# Side-chain swaps in a nanobody against a VapC toxin

The target was a bacterial VapC family toxin from a type II toxin-antitoxin system.

Target sequence: MRLLLDTNVLLWTLAGSPRIDSVRELILSEESEIFVSTASWWEIAIKASIGKLDADVKTLRIAANDSGFFDLPVLGVHTETLSNLPLLHRDPFDRLIVAQAITEPMRLLTSDAALGAYSALVHRI

Starting nanobody, numbered sequentially along the chain: QLQLVESGGGLVQAGGSMRLSCAASRNAFFIYMGWHRQAPGKQRELVAKIIAFRITYADSVKGRFTISRDNTKNTVYLQMNSLKVEDTAVYYCAAITLSGPSQYWGQGTQVTVSS

Folding the sequences together gives this model.
Amino acid sequence: MRLLLDTNVLLWTLAGSPRIDSVRELILSEESEIFVSTASWWEIAIKASIGKLDADVKTLRIAANDSGFFDLPVLGVHTETLSNLPLLHRDPFDRLIVAQAITEPMRLLTSDAALGAYSALVHRI
Amino acid sequence: QLQLVESGGGLVQAGGSMRLSCAASRNAFFIYMGWHRQAPGKQRELVAKIIAFRITYADSVKGRFTISRDNTKNTVYLQMNSLKVEDTAVYYCAAITLSGPSQYWGQGTQVTVSS
């Protein structure tokens, strides 16, 4: 099963947070392939640069790679899908990540209830 | 400053068991927690690590050692079973936080396995 983590779920997973307990076994399954969007790395970098998040992107990317997570680059086809999404939600990072999940396809793990309106591929945790 | 404190080491007979603990001095968001060891005259080597929830063991300890963490206590454990004389080493706890990149180390705890 191919799983895409949104930015918050990525951070919680790397930190071992109890917030991902409901999907812990799914994330750990040898049958699961875990993907992280470049959009999430970009969001983290922005938040760190403006002081909203105390995080180091290089350290986090190394940890994700060592955990066996795959990078999912943003491609032009993802933006084609994005252009067709209804305007239900305004966060540009979340909208792009949802578009990637739909395009690939992948199941998107998120804590954001609003994203469920976009696709049945959205798994709210 | 964040500090890691190991405990639980000592002397044990071959075939015995021992549990090491490593407690962090404050709550932090650890992306890496692990155990390393250094035997006399050897380089420090990885024993076991947890990144996210993925656990990795050195081949020499697979099936005998178990790493676990308790995030409510900011503590990582190493359960060591079926101990061998070659497991004799100073065992070090290591951690990395979200803000990286520095790896924190404990002071180490001696484990001695006698025949």
């Amino acid at each position: 099963m191919r799983l895409l983590l949104d930015t918050n779920v990525l951070l919680w997973t790397l930190a071992g947070s109890p917030r991902i307990d409901s999907v812990r076994e799914l994330i750990l399954s040898e049958e699961s392939e875990i993907f992280v969007s470049t959009a999430s790395w970009w969001e983290i970098a922005i938040k760190a640069s403006i002081g909203k998040l105390d995080a180091d992107v290089k350290t986090l990317r190394i940890a994700a790679n060592d955990s066996g997570f795959f990078d999912l680059p943003v491609l032009g086809v993802h933006t084609e899908t994005l252009s067709n999404l209804p305007l239900l939600h305004r966060d540009p990072f979340d909208r792009l990540i949802v578009a990637q999940a739909i395009t690939e396809p992948m199941r998107l793990l998120t804590s954001d209830a609003a994203l469920g309106a976009y696709s049945a591929l959205v798994h709210r945790i | 400053q964040l500090q890691l404190v190991e405990s639980g080491g000592g002397l044990v007979q071959a075939g015995g068991s021992m549990r090491l603990s490593c407690a962090a001095s404050r709550n932090a968001f650890f992306i890496y927690m692990g155990w390393h060891r250094q035997a006399p005259g050897k380089q420090r080597e990885l024993v076991a690590k947890i990144i996210a929830f993925r656990i990795t063991y050195a081949d020499s300890v697979k099936g005998r050692f178990t790493i676990s963490r308790d995030n409510t206590k900011n503590t990582v454990y190493l359960q060591m079973n079926s101990l061998k004389v070659e497991d004799t080493a100073v065992y070090y706890c290591a951690a990395i936080t979200l803000s990286g990149p520095s790896q924190y180390w404990g002071q180490g705890t001696q484990v001695t396995v006698s025949s």

All structures and binding changes described here were predicted by computation, and none was measured.

## Trial 1: I51L

In the binder's CDR2 loop, Ile51 rested against target residues Ala63 and Asp66. The swap to leucine was predicted to improve binding, and it became part of the parent sequence.

Leu51 kept only the contact with Asp66. Nearby, binder Ala52 stopped packing against target Thr13, as did binder Arg54 against target Ser67. These losses did not explain the gain, though leucine's different branching may have suited the loop better.

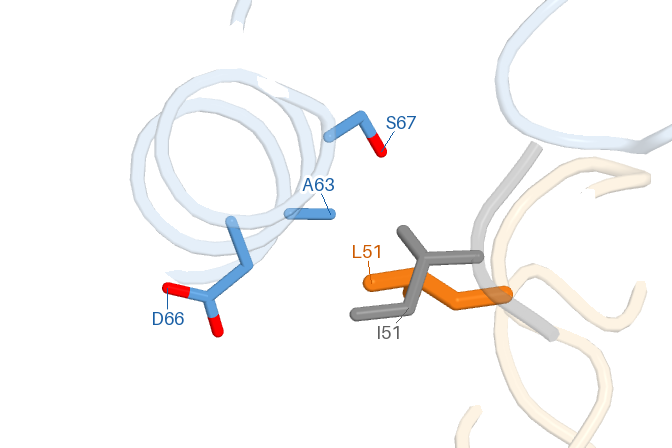
I51L near target Ala63, Asp66 and Ser67, with the old side chain in gray, the new one in orange and target residues in blue. Throughout, dashed lines are the polar contacts of just the one model drawn; the text counts only contacts that most of the models share.

## Trial 2: F29Y

Binder Phe29, in CDR1, lay against target Ala15. Changing it to tyrosine was predicted to be neutral, so the parent sequence stayed as it was.

Tyr29 made no lasting contact with the target, which suggested that the contact between this ring and Ala15 had contributed little.

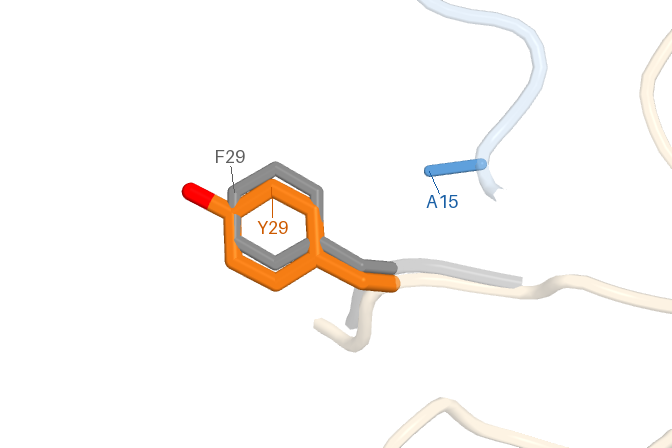
F29Y beside target Ala15.

## Trial 3: F53Y

The ring of binder Phe53, in CDR2, sat among target Thr13, Gly16, Ile20, Arg24, Ile27 and Leu28. With tyrosine there, predicted affinity was lower, and the swap was dropped.

The variant could not be placed reliably on the target, leaving its contacts unknown. The added hydroxyl may have been hard to accommodate in this largely nonpolar patch, since burying a polar group without a hydrogen-bond partner is costly.

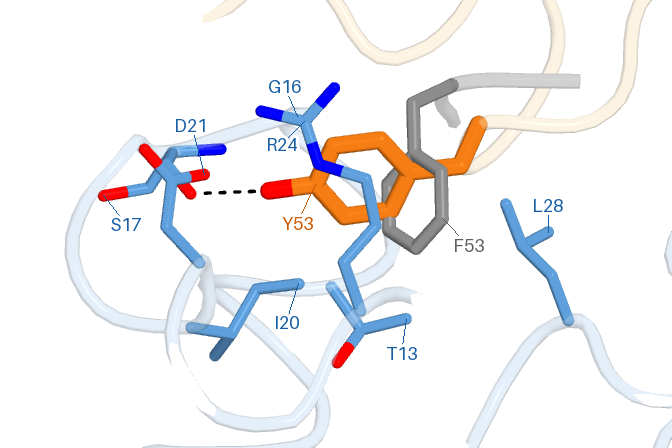
F53Y among target residues including Thr13, Ile20, Arg24 and Leu28.

## Trial 4: A52W

Tryptophan replaced binder Ala52, a CDR2 residue that touched target Leu14. The variant was a far poorer predicted binder and was set aside.

No dependable bound arrangement emerged. A large indole ring probably could not fit where a single methyl group had sat against the target.

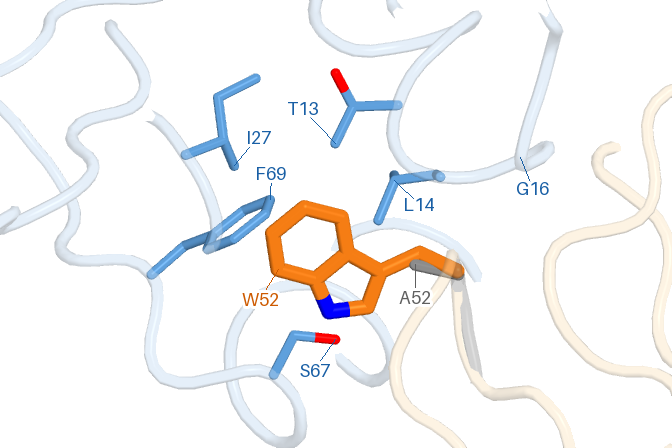
A52W near target residues including Thr13, Leu14, Ile27 and Phe69.

## Trial 5: F30N

Binder Phe30, in CDR1, only grazed target Leu14 and Ala15. Swapping it for asparagine was predicted to impair binding, and phenylalanine stayed.

Asn30 grazed the same residues, but packing was lost between binder Arg54 and target Leu28, and between binder Leu98 and target Leu60. The ring may therefore have acted indirectly, by supporting the shape of the binding loops.

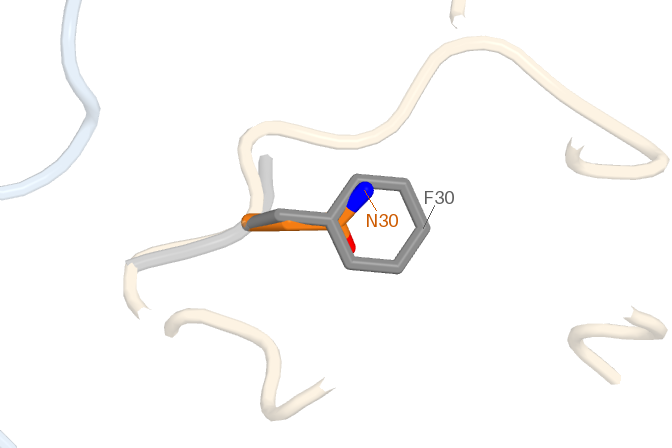
F30N, with no target residue close enough to be drawn.

## Trial 6: G100A

This swap added a methyl group to binder Gly100, which lay in CDR3 at the fringe of target Asp56 and Thr59. Predicted affinity was far lower, so the parent sequence kept glycine.

The modelled complex was too uncertain to show contacts. Glycine allows tight approaches and backbone angles that other residues disfavor, and CDR3 may have needed one or both.

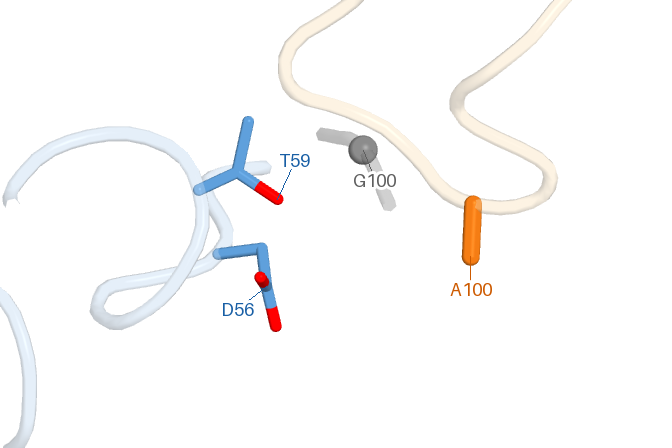
G100A laid onto the earlier design's pose, near target Asp56 and Thr59.

## Trial 7: L98F

In CDR3, binder Leu98 touched target Leu60 and formed a backbone-to-backbone hydrogen bond with target Asp56. Phenylalanine at this position gave a better predicted binder, and the parent sequence became I51L+L98F.

Phe98 preserved both interactions and also reached target Leu11, Leu14, Ala15 and Ala55. Meanwhile, binder Ile31 traded target Leu14 for Ala63. The larger, flat side chain likely filled a hydrophobic pocket that leucine had only partly occupied.

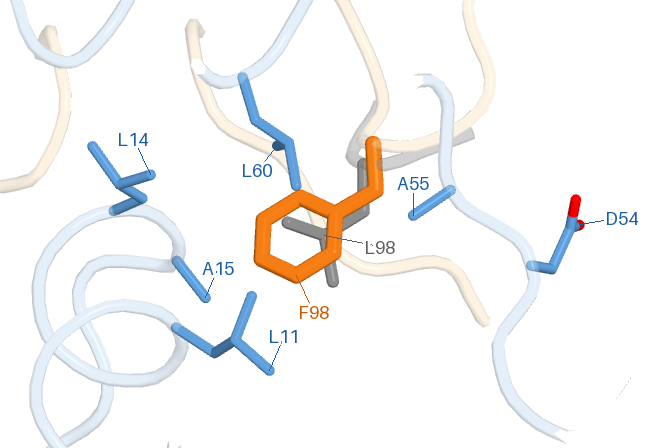
L98F among target Leu11, Leu14, Ala15, Asp54, Ala55 and Leu60.

## Trial 8: F30S

Serine took the place of binder Phe30, which still only brushed target Leu14 and Ala15. The swap was predicted to be deleterious and was not kept.

Ser30 was similarly peripheral. Binder Ile31 regained target Leu14, and binder Arg54 gained a hydrogen bond to the backbone of target Ser67, so the contacts did not account for the decline. Both small polar replacements were consistent with a structural role for the ring.

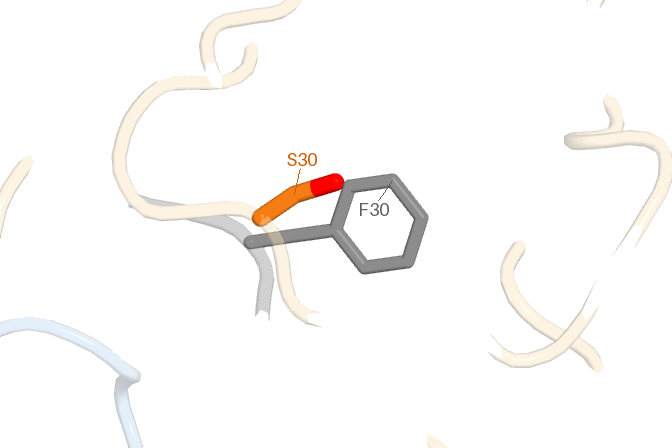
F30S, with no target residue near enough to appear.

## Trial 9: F53P

Binder Phe53, now in contact with target Thr13, Ile20, Arg24, Ile27 and Leu28, was changed to proline. The result was a poorer predicted binder, and the parent sequence was unchanged.

Pro53 kept Thr13 and Leu28 and reached target Phe69, but lost Ile20, Arg24 and Ile27. The backbone of binder Ala52 gained a hydrogen bond to target Ser67, while binder Ile31 lost target Leu60. Proline probably covered too little of the patch, and its constrained backbone may have reshaped CDR2.

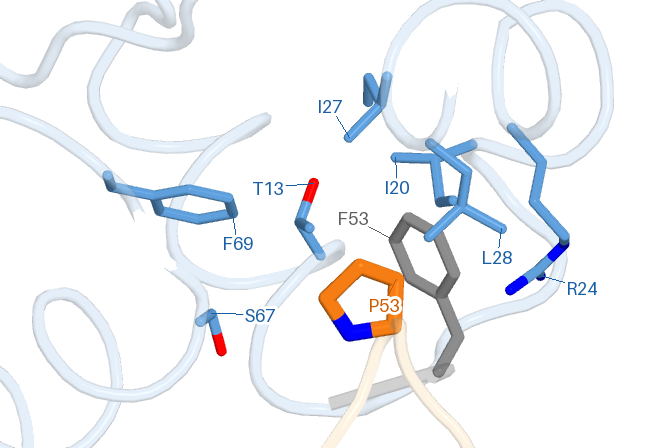
F53P with target residues including Thr13, Ile20, Leu28 and Phe69.

## Trial 10: F98I

Isoleucine replaced binder Phe98, whose ring lay among target Leu11, Leu14, Ala15, Ala55 and Leu60. Predicted affinity was lower, and Phe98 was retained.

Like leucine before it, Ile98 held only Leu60 and the backbone hydrogen bond with target Asp56. Binder Ile31 also shifted from target Leu60 and Ala63 to Leu14. Hydrophobicity alone seemed insufficient here without the reach of the ring.

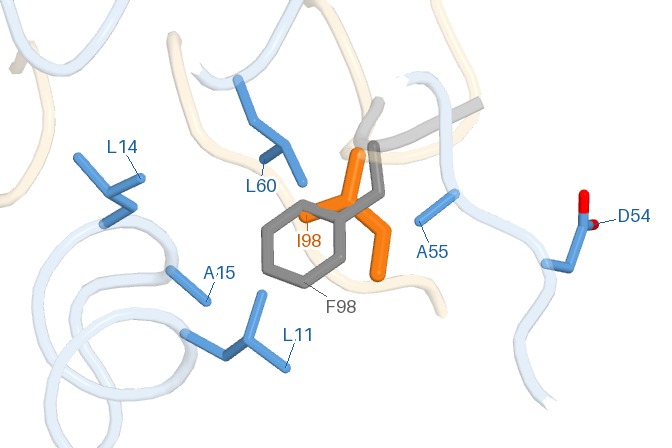
F98I among target Leu11, Leu14, Ala15, Asp54, Ala55 and Leu60.

## Trial 11: I31P

Binder Ile31, in CDR1, leaned on Leu60 and Ala63 of a target helix. Proline in its place was predicted to impair binding severely and was discarded.

The variant had no trustworthy position on the target. Proline removes a backbone NH and restricts the chain, so it could have disturbed the loop as well as the nonpolar packing.

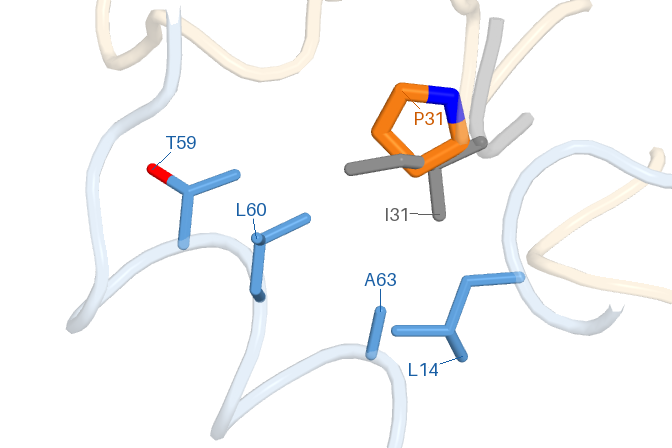
I31P near target Leu14, Thr59, Leu60 and Ala63.

## Trial 12: I31D

The same binder residue, Ile31, facing target Leu60 and Ala63, was swapped for aspartate. This was predicted to be strongly deleterious, and isoleucine remained.

Again the placement was too uncertain to assign contacts. A carboxylate pressed against leucine and alanine would lose its surrounding water with little in return, a plausible source of the penalty.

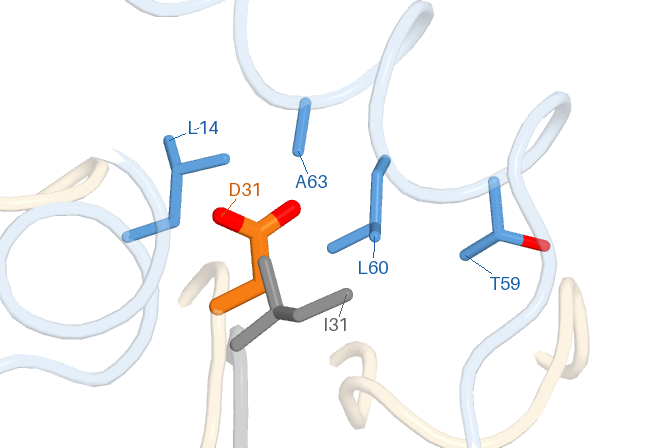
I31D near target Leu14, Thr59, Leu60 and Ala63.

## Trial 13: A52S

Serine added a hydroxyl to binder Ala52, next to target Leu14. Predicted affinity was essentially unchanged, and the parent sequence kept alanine.

Ser52 still touched Leu14 and also hydrogen-bonded to its backbone, while binder Leu51 lost target Asp66. Unlike tryptophan, serine appeared small enough to fit. Its new bond may simply have offset the lost contact or the cost of taking the hydroxyl out of water.

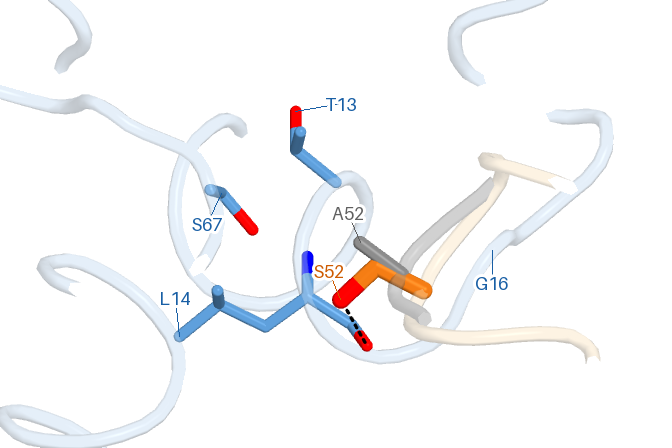
A52S beside target Thr13, Leu14, Gly16 and Ser67.

## Trial 14: F98W

Binder Phe98, in the pocket formed by target Leu11, Leu14, Ala15, Ala55 and Leu60, was changed to tryptophan. This made a far poorer predicted binder and was not carried forward.

Trp98 kept the backbone bond with target Asp56 and most of the packing, but exchanged target Leu14 for target Leu53. Binder Ile31 moved from target Leu60 to Leu14, and binder Arg54 gained a hydrogen bond to the backbone of target Ser67. These shifts did not readily explain so large a drop, but the indole may have been too bulky to sit without strain.

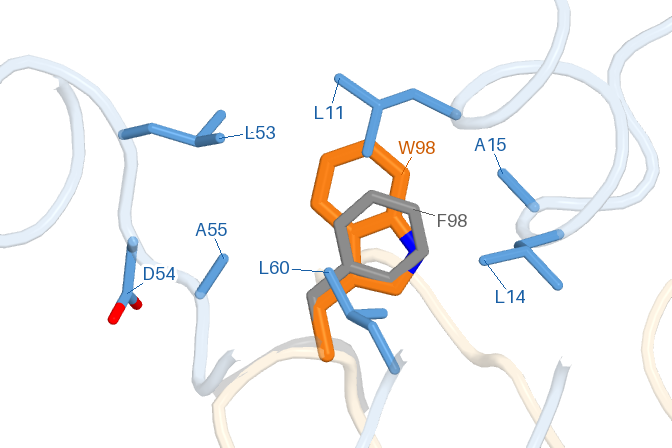
F98W among target residues including Leu11, Leu14, Leu53 and Leu60.

## Trial 15: F53I

Isoleucine replaced binder Phe53 against target Thr13, Ile20, Arg24, Ile27 and Leu28. Predicted affinity was far higher, and the swap joined the parent sequence.

Ile53 touched exactly the same residues, so new partners could not explain the gain. A compact, branched side chain may have matched this helical surface more closely than either aromatic ring, while covering parts that proline had missed.

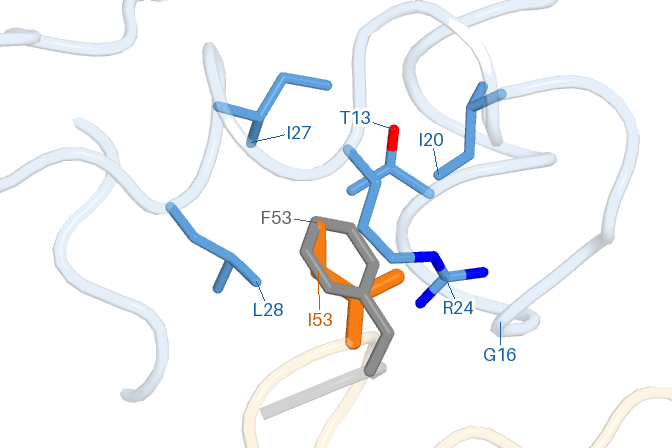
F53I among target Thr13, Gly16, Ile20, Arg24, Ile27 and Leu28.

## Trial 16: R54H

Binder Arg54, in CDR2, lay against target Leu28 and hydrogen-bonded to its backbone. The swap to histidine was predicted to be neutral, and arginine stayed.

His54 lacked the hydrogen bond but touched both Leu28 and target Ser67, while binder Ile31 traded target Leu60 for Leu14. Either the bond was worth little or the altered packing made up for it.

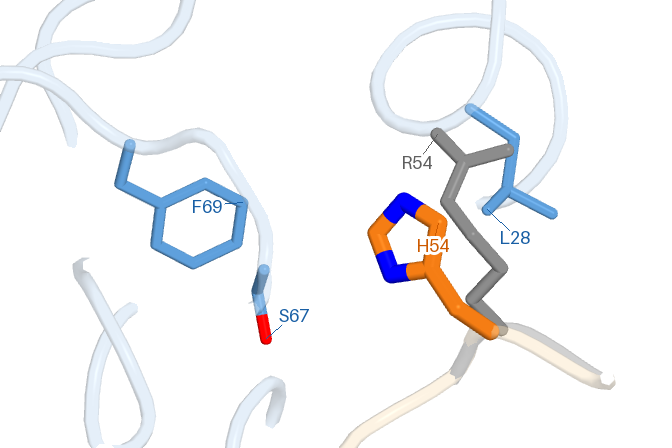
R54H near target Leu28, Ser67 and Phe69.

## The best design and what the predictions favored

The best design was I51L+F53I+L98F, a far better predicted binder than the starting nanobody, with a confidently modelled interface.

Final sequence: QLQLVESGGGLVQAGGSMRLSCAASRNAFFIYMGWHRQAPGKQRELVAKILAIRITYADSVKGRFTISRDNTKNTVYLQMNSLKVEDTAVYYCAAITFSGPSQYWGQGTQVTVSS

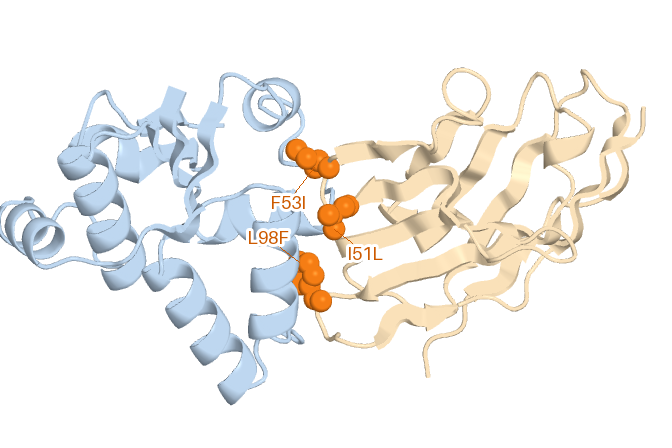
The whole final complex, with the target in pale blue, the binder in pale orange and the side chains changed by I51L+F53I+L98F as orange spheres.

The predictions favored hydrophobic side chains sized to their sites, with binder positions 31, 53 and 98 carrying much of the interface. Position 98 did best with phenylalanine, which reached the target pocket around Leu11, Leu14 and Leu60 while its backbone bonded to Asp56. Leucine and isoleucine seemed too small there, and tryptophan too large. Position 53, facing the target patch around Ile20, Ile27 and Leu28, preferred isoleucine to phenylalanine, tyrosine or proline. Position 31 favored nonpolar isoleucine against target Leu60 and Ala63, far ahead of aspartate or proline.

Elsewhere in the binder, the predictions favored leucine at 51, a small residue at 52, and keeping Phe30 and Gly100 despite their slight contact with the target. Positions 29 and 54 each tolerated the one alternative tried. Overall, they argued against excess bulk at tight sites, polar or charged groups on nonpolar patches, and proline at the main contact positions. An extra hydrogen bond was no guarantee of higher predicted affinity, and every gain came from exchanging one hydrophobic shape for another.